# Fitting an antibody to the helical face of an acylphosphatase

The surface covered by this antibody centred on one helix of a Vampirovibrio acylphosphatase and extended over the neighbouring loops to the end of the chain. The binder was an Fv, made of paired heavy and light variable domains. All structures and binding effects were computed, not measured.

Target sequence: MSSKNATDMLVAKRIIVSGKVQGVGFRYGLAEVARGLHIWGWCRNVPDGTVEAFLQGEAGRMAQVLEWIRQGPPGARVQQVRIEDQAVLEPMLEETIQVFEIRR

Starting design: VH: EVQLQQSGTVLARPGASVKMSCEASGYTFTVSFAHWLKKRPGQGLEWIGTISQNGTFISYNQRFKGKAKLTAVTSTSTAYMELSSLTNEDSAVYYCTRLLFDDDTDAEFVYWGQGTTLTVSS VL: DIQMTQTTSSLSASLGDRVTISCRASQDISDLLTWYQQKPDGTVKLLIYYADTLASGVPSRFSGSGSGTDYSLTISNLEQEDVANYFCQQSKNGPRTFGGGTKLEIK

Predicted complex (target, then binder):
């Protein structure tokens, strides 16, 4: 039986979110969404005022996370979302990457 | 300060549907996810699902897909859960909780509603 | 689904005691473990998140520890106000799941 969707199911992205995105609960909202959708990775506040994230997971679920990111939590004002494709990390070799982490 | 007020006790017959509410007030945090939980006597809590305050993100426990439907109304800060095709197994106390986050202090806050008791009897 | 087990359903201790409540996950949850306190009047408070981070306003006599699949909540210098039911919860992925609770009483 052919698994036509198997190879396009796993993607990785690096994300930079600009705007009023710190101090508004963005990292926690992103963590809640990502964990609920089985998206792995991390996010952090960057000193320049942006939120940086690395996301890895199934492409359809990634699209849902990205849609949430474009809106942000109610207090955020997202101006730009830069998305850069990344190499997929092997789950069996990166045990810690199987969790979504808020970096402080 | 922060209050989660859930709708009142429900008595229902098998096969019916019920819609419960959870209204939030008294908070200034910018992120709020409502979580719905089921508690039966002698059993632990079960997570039913999660909805964002504007209803644009919903995640269900697979065991409750088709049983529970979550909605939200942002203007009243109210989350809703509808349970359909009720059976005796649906008799429980249902809790609404809200996760809030203070980005300035990295503090996390979780608030619970008082619970809604549902009794399904033939 | 990740199952959370609290093998002790009730615990009785004296004022001033140090007590430890255990919680085990069916698979690694990478420190995404939360502890809640439910008082006899039904109110629930967050105590610990990320396995060992004390929530705002929680007395320092509460602490969390553990990793992987095994986690603990420790209450030092037990006080009467600590009479409560204590639940663990995982949030690593999939449905959030809870331990069955440990009811703490003062003898």
């Amino acid at each position: 039986m052919s698994s036509k969707n198997a190879t396009d199911m796993l993607v990785a992205k690096r994300i930079i979110v600009s705007g009023k995105v710190q101090g508004v609960g963005f990292r926690y909202g992103l963590a809640e969404v990502a964990r609920g959708l089985h998206i792995w990775g991390w996010c952090r506040n960057v000193p320049d005022g942006t939120v940086e994230a690395f996301l890895q997971g199934e492409a359809g679920r990634m699209a849902q996370v990205l849609e949430w990111i474009r809106q942000g939590p109610p207090g955020a004002r997202v101006q730009q979302v830069r998305i850069e494709d990344q190499a997929v990390l092997e789950p069996m070799l990166e045990e810690t990457i199987q969790v979504f982490e808020i970096r402080r | 300060e922060v209050q989660l007020q859930q709708s009142g006790t429900v008595l229902a017959r098998p096969g019916a549907s019920v819609k419960m509410s959870c209204e939030a007030s008294g908070y200034t945090f910018t992120v709020s996810f409502a979580h719905w939980l089921k508690k039966r006597p002698g059993q632990g809590l079960e997570w039913i699902g999660t909805i964002s305050q504007n209803g644009t993100f919903i995640s269900y426990n697979q065991r409750f897909k088709g049983k529970a439907k979550l909605t939200a109304v942002t203007s009243t800060s109210t989350a809703y859960m509808e349970l359909s095709s009720l059976t005796n197994e649906d008799s429980a106390v249902y809790y609404c909780t809200r996760l809030l986050f203070d980005d300035d202090t990295d503090a996390e806050f979780v608030y619970w509603g008082q619970g809604t008791t549902l009794t399904v009897s033939s | 689904d990740i199952q959370m087990t609290q093998t002790t359903s009730s615990l009785s201790a004296s004022l001033g005691d140090r007590v430890t409540i255990s919680c085990r996950a069916s698979q690694d949850i990478s420190d995404l473990l939360t502890w809640y306190q439910q008082k006899p009047d039904g109110t629930v408070k967050l105590l610990i998140y990320y396995a060992d981070t004390l929530a705002s306003g929680v007395p320092s006599r509460f602490s969390g520890s553990g990793s992987g699949t095994d986690y603990s909540l420790t209450i030092s210098n037990l006080e009467q106000e600590d009479v409560a039911n204590y639940f663990c919860q995982q949030s690593k992925n999939g449905p959030r799941t809870f331990g069955g609770g440990t009811k703490l009483e003062i003898k």

Numbering is sequential along each chain. Binder residues are labelled heavy or light, and all others belong to the target.

At the start, heavy Phe101, Phe33 and Phe57 lay along the target helix from Tyr28 to Leu37, while heavy Val31 rested against Gly25 and Pro73. Salt bridges joined heavy Asp103 to Arg27, heavy Asp106 to Arg27 and Arg104, and light Arg96 to Glu32.

## 1. Heavy His35→Ile

Consider heavy His35→Ile, which was predicted to leave binding about the same. This CDR-H1 histidine had only grazed Glu32, and isoleucine made no lasting contact, although heavy Leu99 now leaned on that glutamate. The starting design remained the running best.

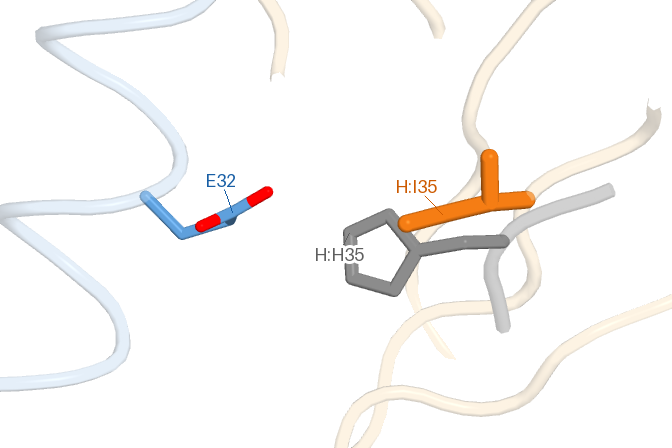
Heavy His35→Ile beside Glu32, with the old side chain in gray, the new one in orange and the target in blue. These views use one predicted model apiece and draw its polar contacts as dashes; the text follows the consensus of the predictions, so the two can differ.

## 2. Heavy Leu99→Asn + heavy Phe101→Tyr

When it came to heavy Leu99→Asn + heavy Phe101→Tyr, predicted binding got worse. In CDR-H3, the leucine had brushed Glu32 and the phenylalanine had rested on Tyr28. The variant could not be placed reliably. Both edits added polarity, which may have been unwelcome near Tyr28, but neither was tested alone.

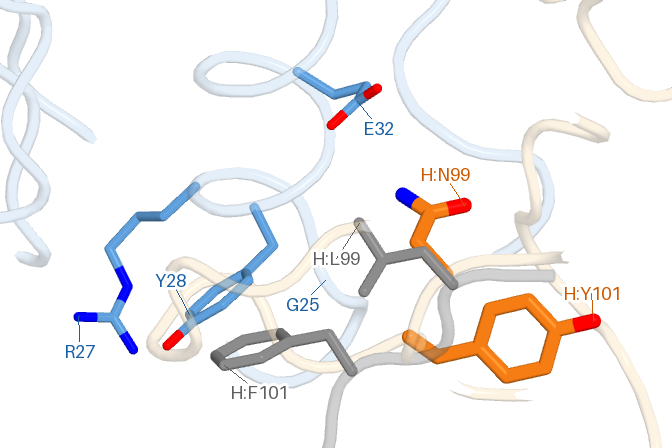
Heavy Leu99→Asn + heavy Phe101→Tyr laid onto the earlier pose, with Gly25, Arg27, Tyr28 and Glu32.

## 3. Heavy Phe57→Ile + light Lys92→His

Modelled binding after heavy Phe57→Ile + light Lys92→His was worse than that of the running best. The CDR-H2 phenylalanine had covered Val33 and Leu37, whereas the CDR-L3 lysine scarcely reached Arg35. Losing the ring seemed the likelier cause, but the edits came together and the new arrangement was uncertain.

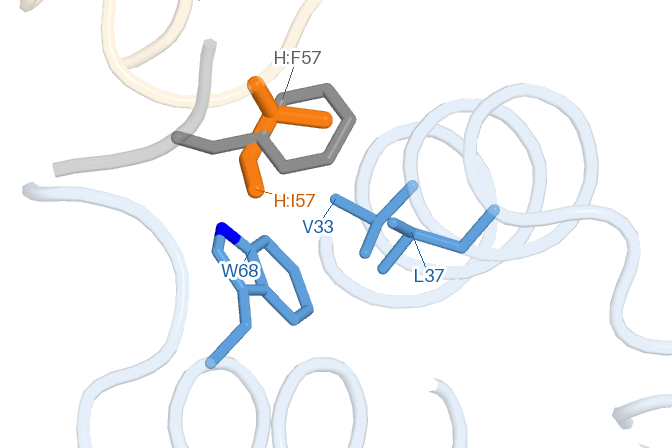
Heavy Phe57→Ile near Val33, Leu37 and Trp68.

## 4. Heavy Thr30→Asp + heavy Asp106→Asn

Consider heavy Thr30→Asp + heavy Asp106→Asn, which was predicted to worsen binding. The first edit put a charge where CDR-H1 skimmed Pro74. The second removed the CDR-H3 charge that had paired with Arg27 and Arg104. Either could have hurt, and no dependable structure emerged.

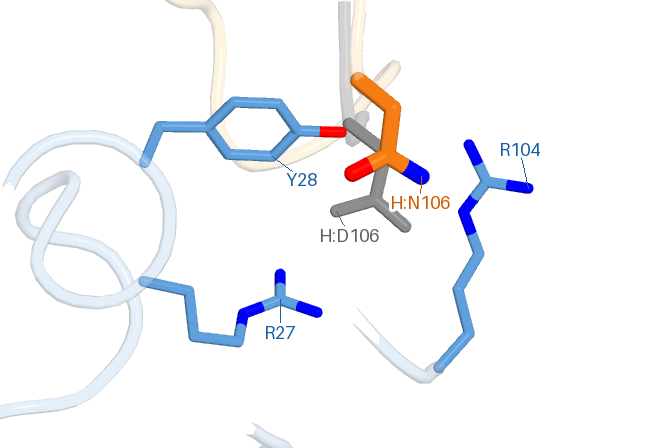
Heavy Asp106→Asn near Arg27, Tyr28 and Arg104.

## 5. Heavy Phe101→Asn + light Gly94→Arg

With heavy Phe101→Asn + light Gly94→Arg, computed binding got worse. One edit took an aromatic partner away from Tyr28, and the other put a long, positive side chain where CDR-L3 had lightly touched Arg35 and His38. Lost packing and charge repulsion were both plausible, but the model was too uncertain to show either.

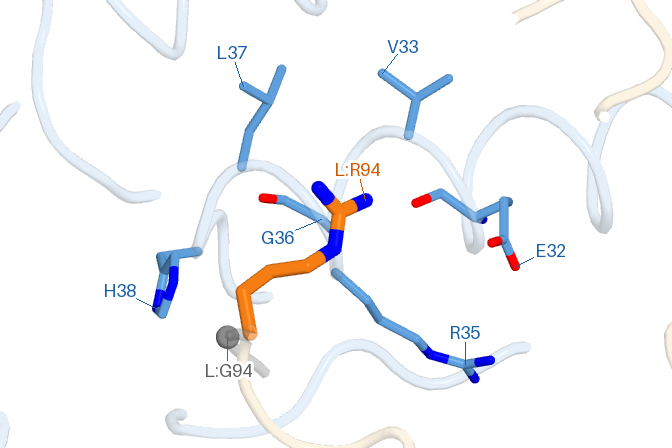
Light Gly94→Arg laid onto the earlier pose, with Glu32, Arg35, Gly36 and His38.

## 6. Light Asp28→Ile + light Arg96→Tyr

Predicted binding after light Asp28→Ile + light Arg96→Tyr was better than that of the running best. Light position 28, in CDR-L1, had no stable contact before or after. In CDR-L3, the arginine's salt bridge to Glu32 gave way to a hydrogen bond from tyrosine to the Gly36 backbone. Charged groups must shed water to pair, so that bridge may have been worth little, though the gain could not be assigned to either edit. Both were carried forward.

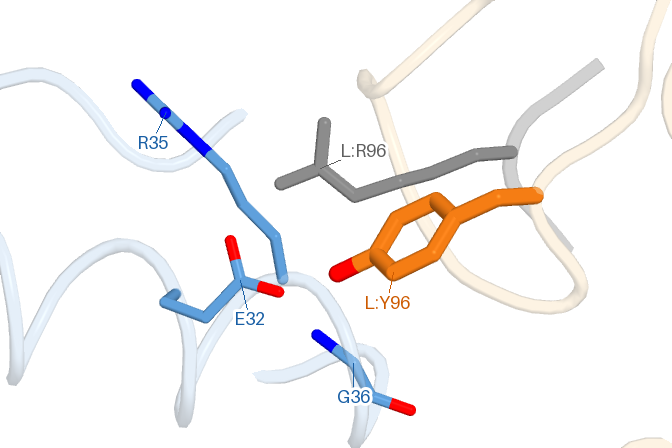
Light Arg96→Tyr near Glu32, Arg35 and Gly36.

## 7. Light Gly94→His

Consider light Gly94→His, which greatly improved predicted binding. Glycine had used its backbone to hydrogen-bond with Arg35 and His38. Histidine supplied a side chain, forming a hydrogen bond to Glu32 and lying against Gly36, where the absence of a target side chain presumably left room for a ring.

The heavy chain's contacts shifted too. Heavy Phe33 exchanged Val33 for Tyr28, heavy Leu99 met Tyr28 as heavy Asp106 left it, and heavy Asn54 reached Pro74. This design became the running best.

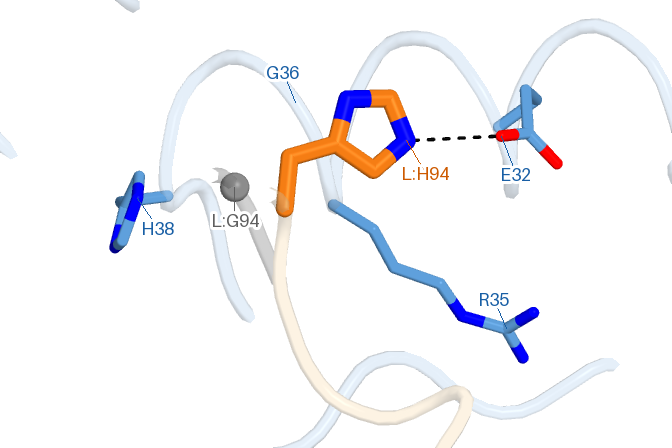
Light Gly94→His near Glu32, Arg35, Gly36 and His38.

## 8. Heavy Phe57→Thr

When it came to heavy Phe57→Thr, modelled binding got worse. Phenylalanine had spanned Val33 and Leu37, but threonine only grazed Val33 and Trp68, probably leaving this hydrophobic patch poorly covered. Elsewhere, heavy Phe33 lost Gly29 and light Lys92 picked up Gln98.

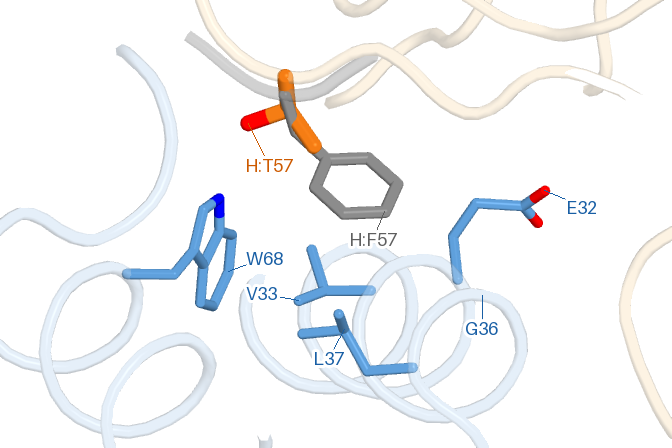
Heavy Phe57→Thr near Val33, Leu37 and Trp68.

## 9. Light Ile28→Val

Computed binding after light Ile28→Val was on par with that of the running best. Valine settled against Thr96, while light Gln27 and light Lys92 gained hydrogen bonds to Glu95. These extra contacts with a target loop apparently added little, and the isoleucine stayed.

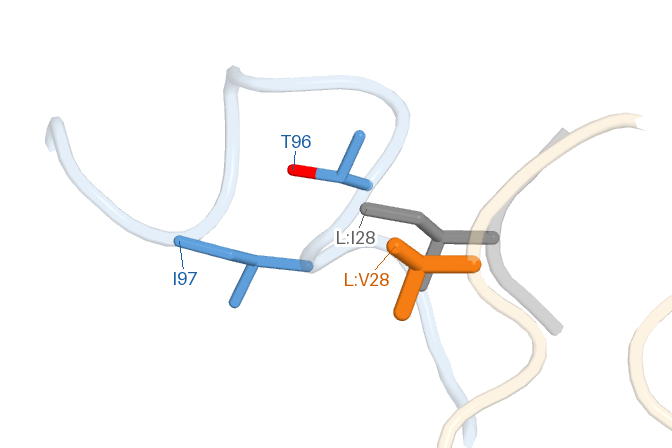
Light Ile28→Val near Thr96 and Ile97.

## 10. Heavy Phe33→Leu

Consider heavy Phe33→Leu, which made predicted binding far worse. The CDR-H1 ring had lain across Tyr28, Gly29 and Glu32, and leucine kept only Glu32. Heavy Val31 also lost Tyr28, heavy Asn54 lost Pro74, and light His94 lost its hydrogen bond to Glu32. A flat ring over the helix at Gly29 may therefore have helped seat both chains.

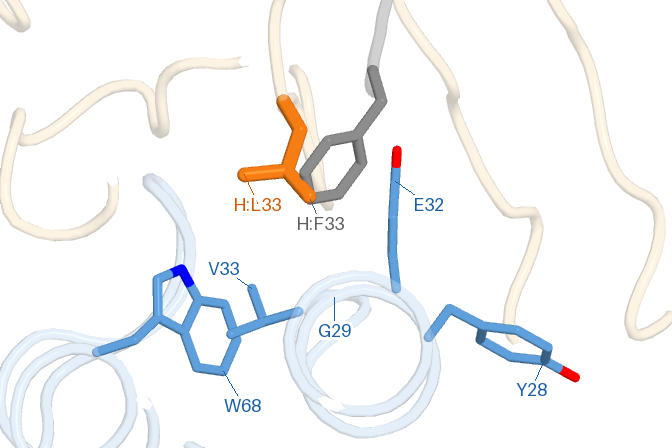
Heavy Phe33→Leu near Tyr28, Gly29 and Glu32.

## 11. Heavy Asp106→Asn

With heavy Asp106→Asn alone, predicted binding stayed about where it was. Asparagine gave up the salt bridges but hydrogen-bonded to Arg27 and still lay against Arg104. Nearby, heavy Asp103 traded a hydrogen bond to the Val24 backbone for one to Asn45. The charge thus seemed dispensable, which cast suspicion on heavy Thr30→Asp in design 4, although the light chain had since changed. The edit was not kept.

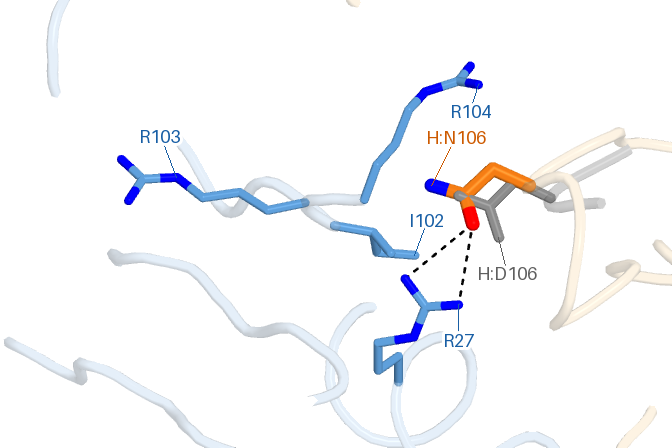
Heavy Asp106→Asn near Arg27, Ile102, Arg103 and Arg104.

## 12. Heavy Thr50→Arg

Modelled binding after heavy Thr50→Arg was far worse than that of the running best. This CDR-H2 threonine had just reached Glu32, so arginine might have offered a salt bridge, yet no reliable complex resulted. Perhaps there was too little room for so long a side chain.

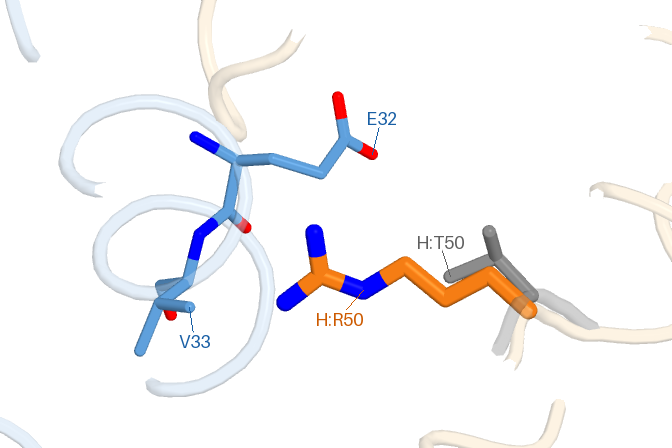
Heavy Thr50→Arg laid onto the earlier pose, with Glu32 and Val33.

## 13. Heavy Phe57→Leu

Consider heavy Phe57→Leu, which sharply worsened predicted binding. Leucine packed against Val33 and Trp68 but missed Leu37, and light Lys92 again gained Gln98. Together with the isoleucine and threonine designs, this suggested that the ring's shape and reach mattered beyond simple hydrophobicity. The contacts did not explain why leucine fared worse than threonine.

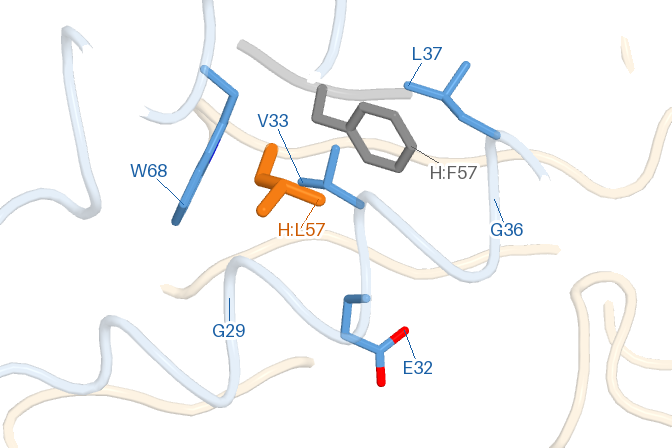
Heavy Phe57→Leu near Val33, Leu37 and Trp68.

## 14. Heavy Phe33→Lys

When it came to heavy Phe33→Lys, computed binding got far worse. The variant had no trustworthy placement, despite the opposite charge available on Glu32. As with leucine, the likely cost was the loss of a broad ring over Tyr28 and Gly29.

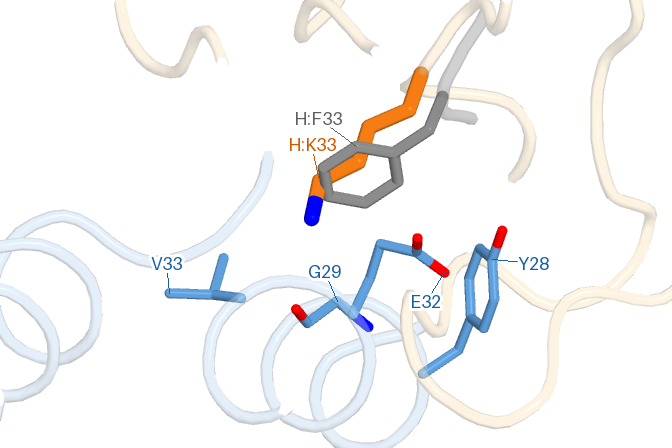
Heavy Phe33→Lys laid onto the earlier pose, with Tyr28, Gly29, Glu32 and Val33.

## 15. Heavy Val31→Tyr

Predicted binding after heavy Val31→Tyr was better than that of the running best. In CDR-H1, valine had touched Gly25, Tyr28 and Pro73. Tyrosine gave up Tyr28 but added Gly29, Trp68 and Pro74, and light His94 now also packed against Glu32. Glycine, proline and tryptophan offer good surfaces for an aromatic ring, which probably filled this site more fully. The edit was carried forward.

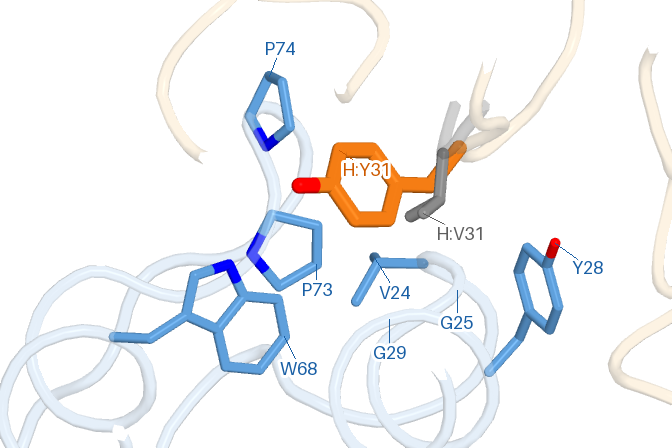
Heavy Val31→Tyr near Gly25, Gly29, Trp68, Pro73 and Pro74.

## 16. Heavy His35→Asn + light Asn93→Tyr

Consider heavy His35→Asn + light Asn93→Tyr, which was predicted to worsen binding. Heavy position 35 lost its faint contacts with Tyr28 and Glu32, while the CDR-L3 tyrosine kept His38 and added Arg35. However, heavy Phe57 came off Leu37, and light His94 stopped packing against Glu32. Those losses may have outweighed the gain, though either edit could have caused them. Neither was kept.

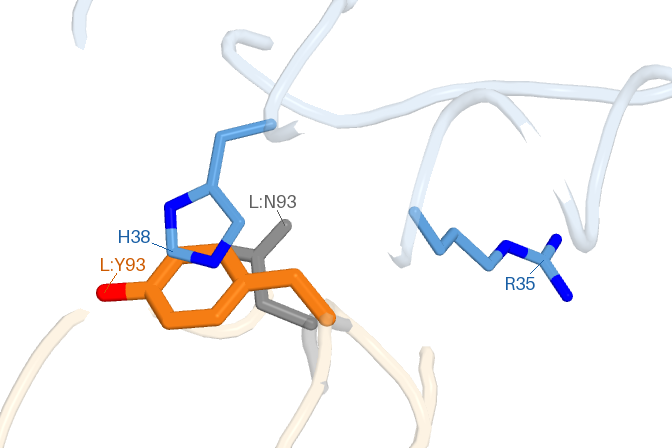
Light Asn93→Tyr near Arg35 and His38.

## What this target wants from a binder

Design 15 was the best overall, with predicted binding far better than at the start and a confidently modelled interface. It carried heavy Val31→Tyr + light Asp28→Ile + light Gly94→His + light Arg96→Tyr.

Final design: VH: EVQLQQSGTVLARPGASVKMSCEASGYTFTYSFAHWLKKRPGQGLEWIGTISQNGTFISYNQRFKGKAKLTAVTSTSTAYMELSSLTNEDSAVYYCTRLLFDDDTDAEFVYWGQGTTLTVSS VL: DIQMTQTTSSLSASLGDRVTISCRASQIISDLLTWYQQKPDGTVKLLIYYADTLASGVPSRFSGSGSGTDYSLTISNLEQEDVANYFCQQSKNHPYTFGGGTKLEIK

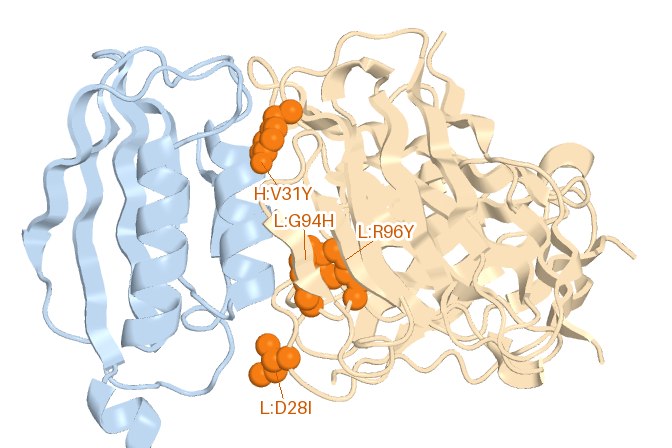
The final complex, with the target in pale blue, the binder in pale orange and the side chains changed from the start as orange spheres.

The predictions favored aromatic rings along the target helix: heavy Tyr31 among the glycines, prolines and Trp68, heavy Phe33 across Tyr28, Gly29 and Glu32, and heavy Phe57 over Val33 and Leu37. Heavy Leu99 and Phe101 gave Tyr28 hydrophobic partners, though they were only changed in paired edits.

Around Glu32, the predictions favored rings able to hydrogen-bond. Light His94 and light Tyr96 both bonded to it in the final model, where the backbone of light His94 also held Arg35 and His38. Heavy Asp103, never edited, paired with Arg27, while either aspartate or asparagine served at heavy position 106.

The predictions argued against giving up the rings at heavy positions 33 and 57, even for hydrophobic leucine, and against placing long, positive side chains at heavy positions 33 or 50 merely because Glu32 lay nearby.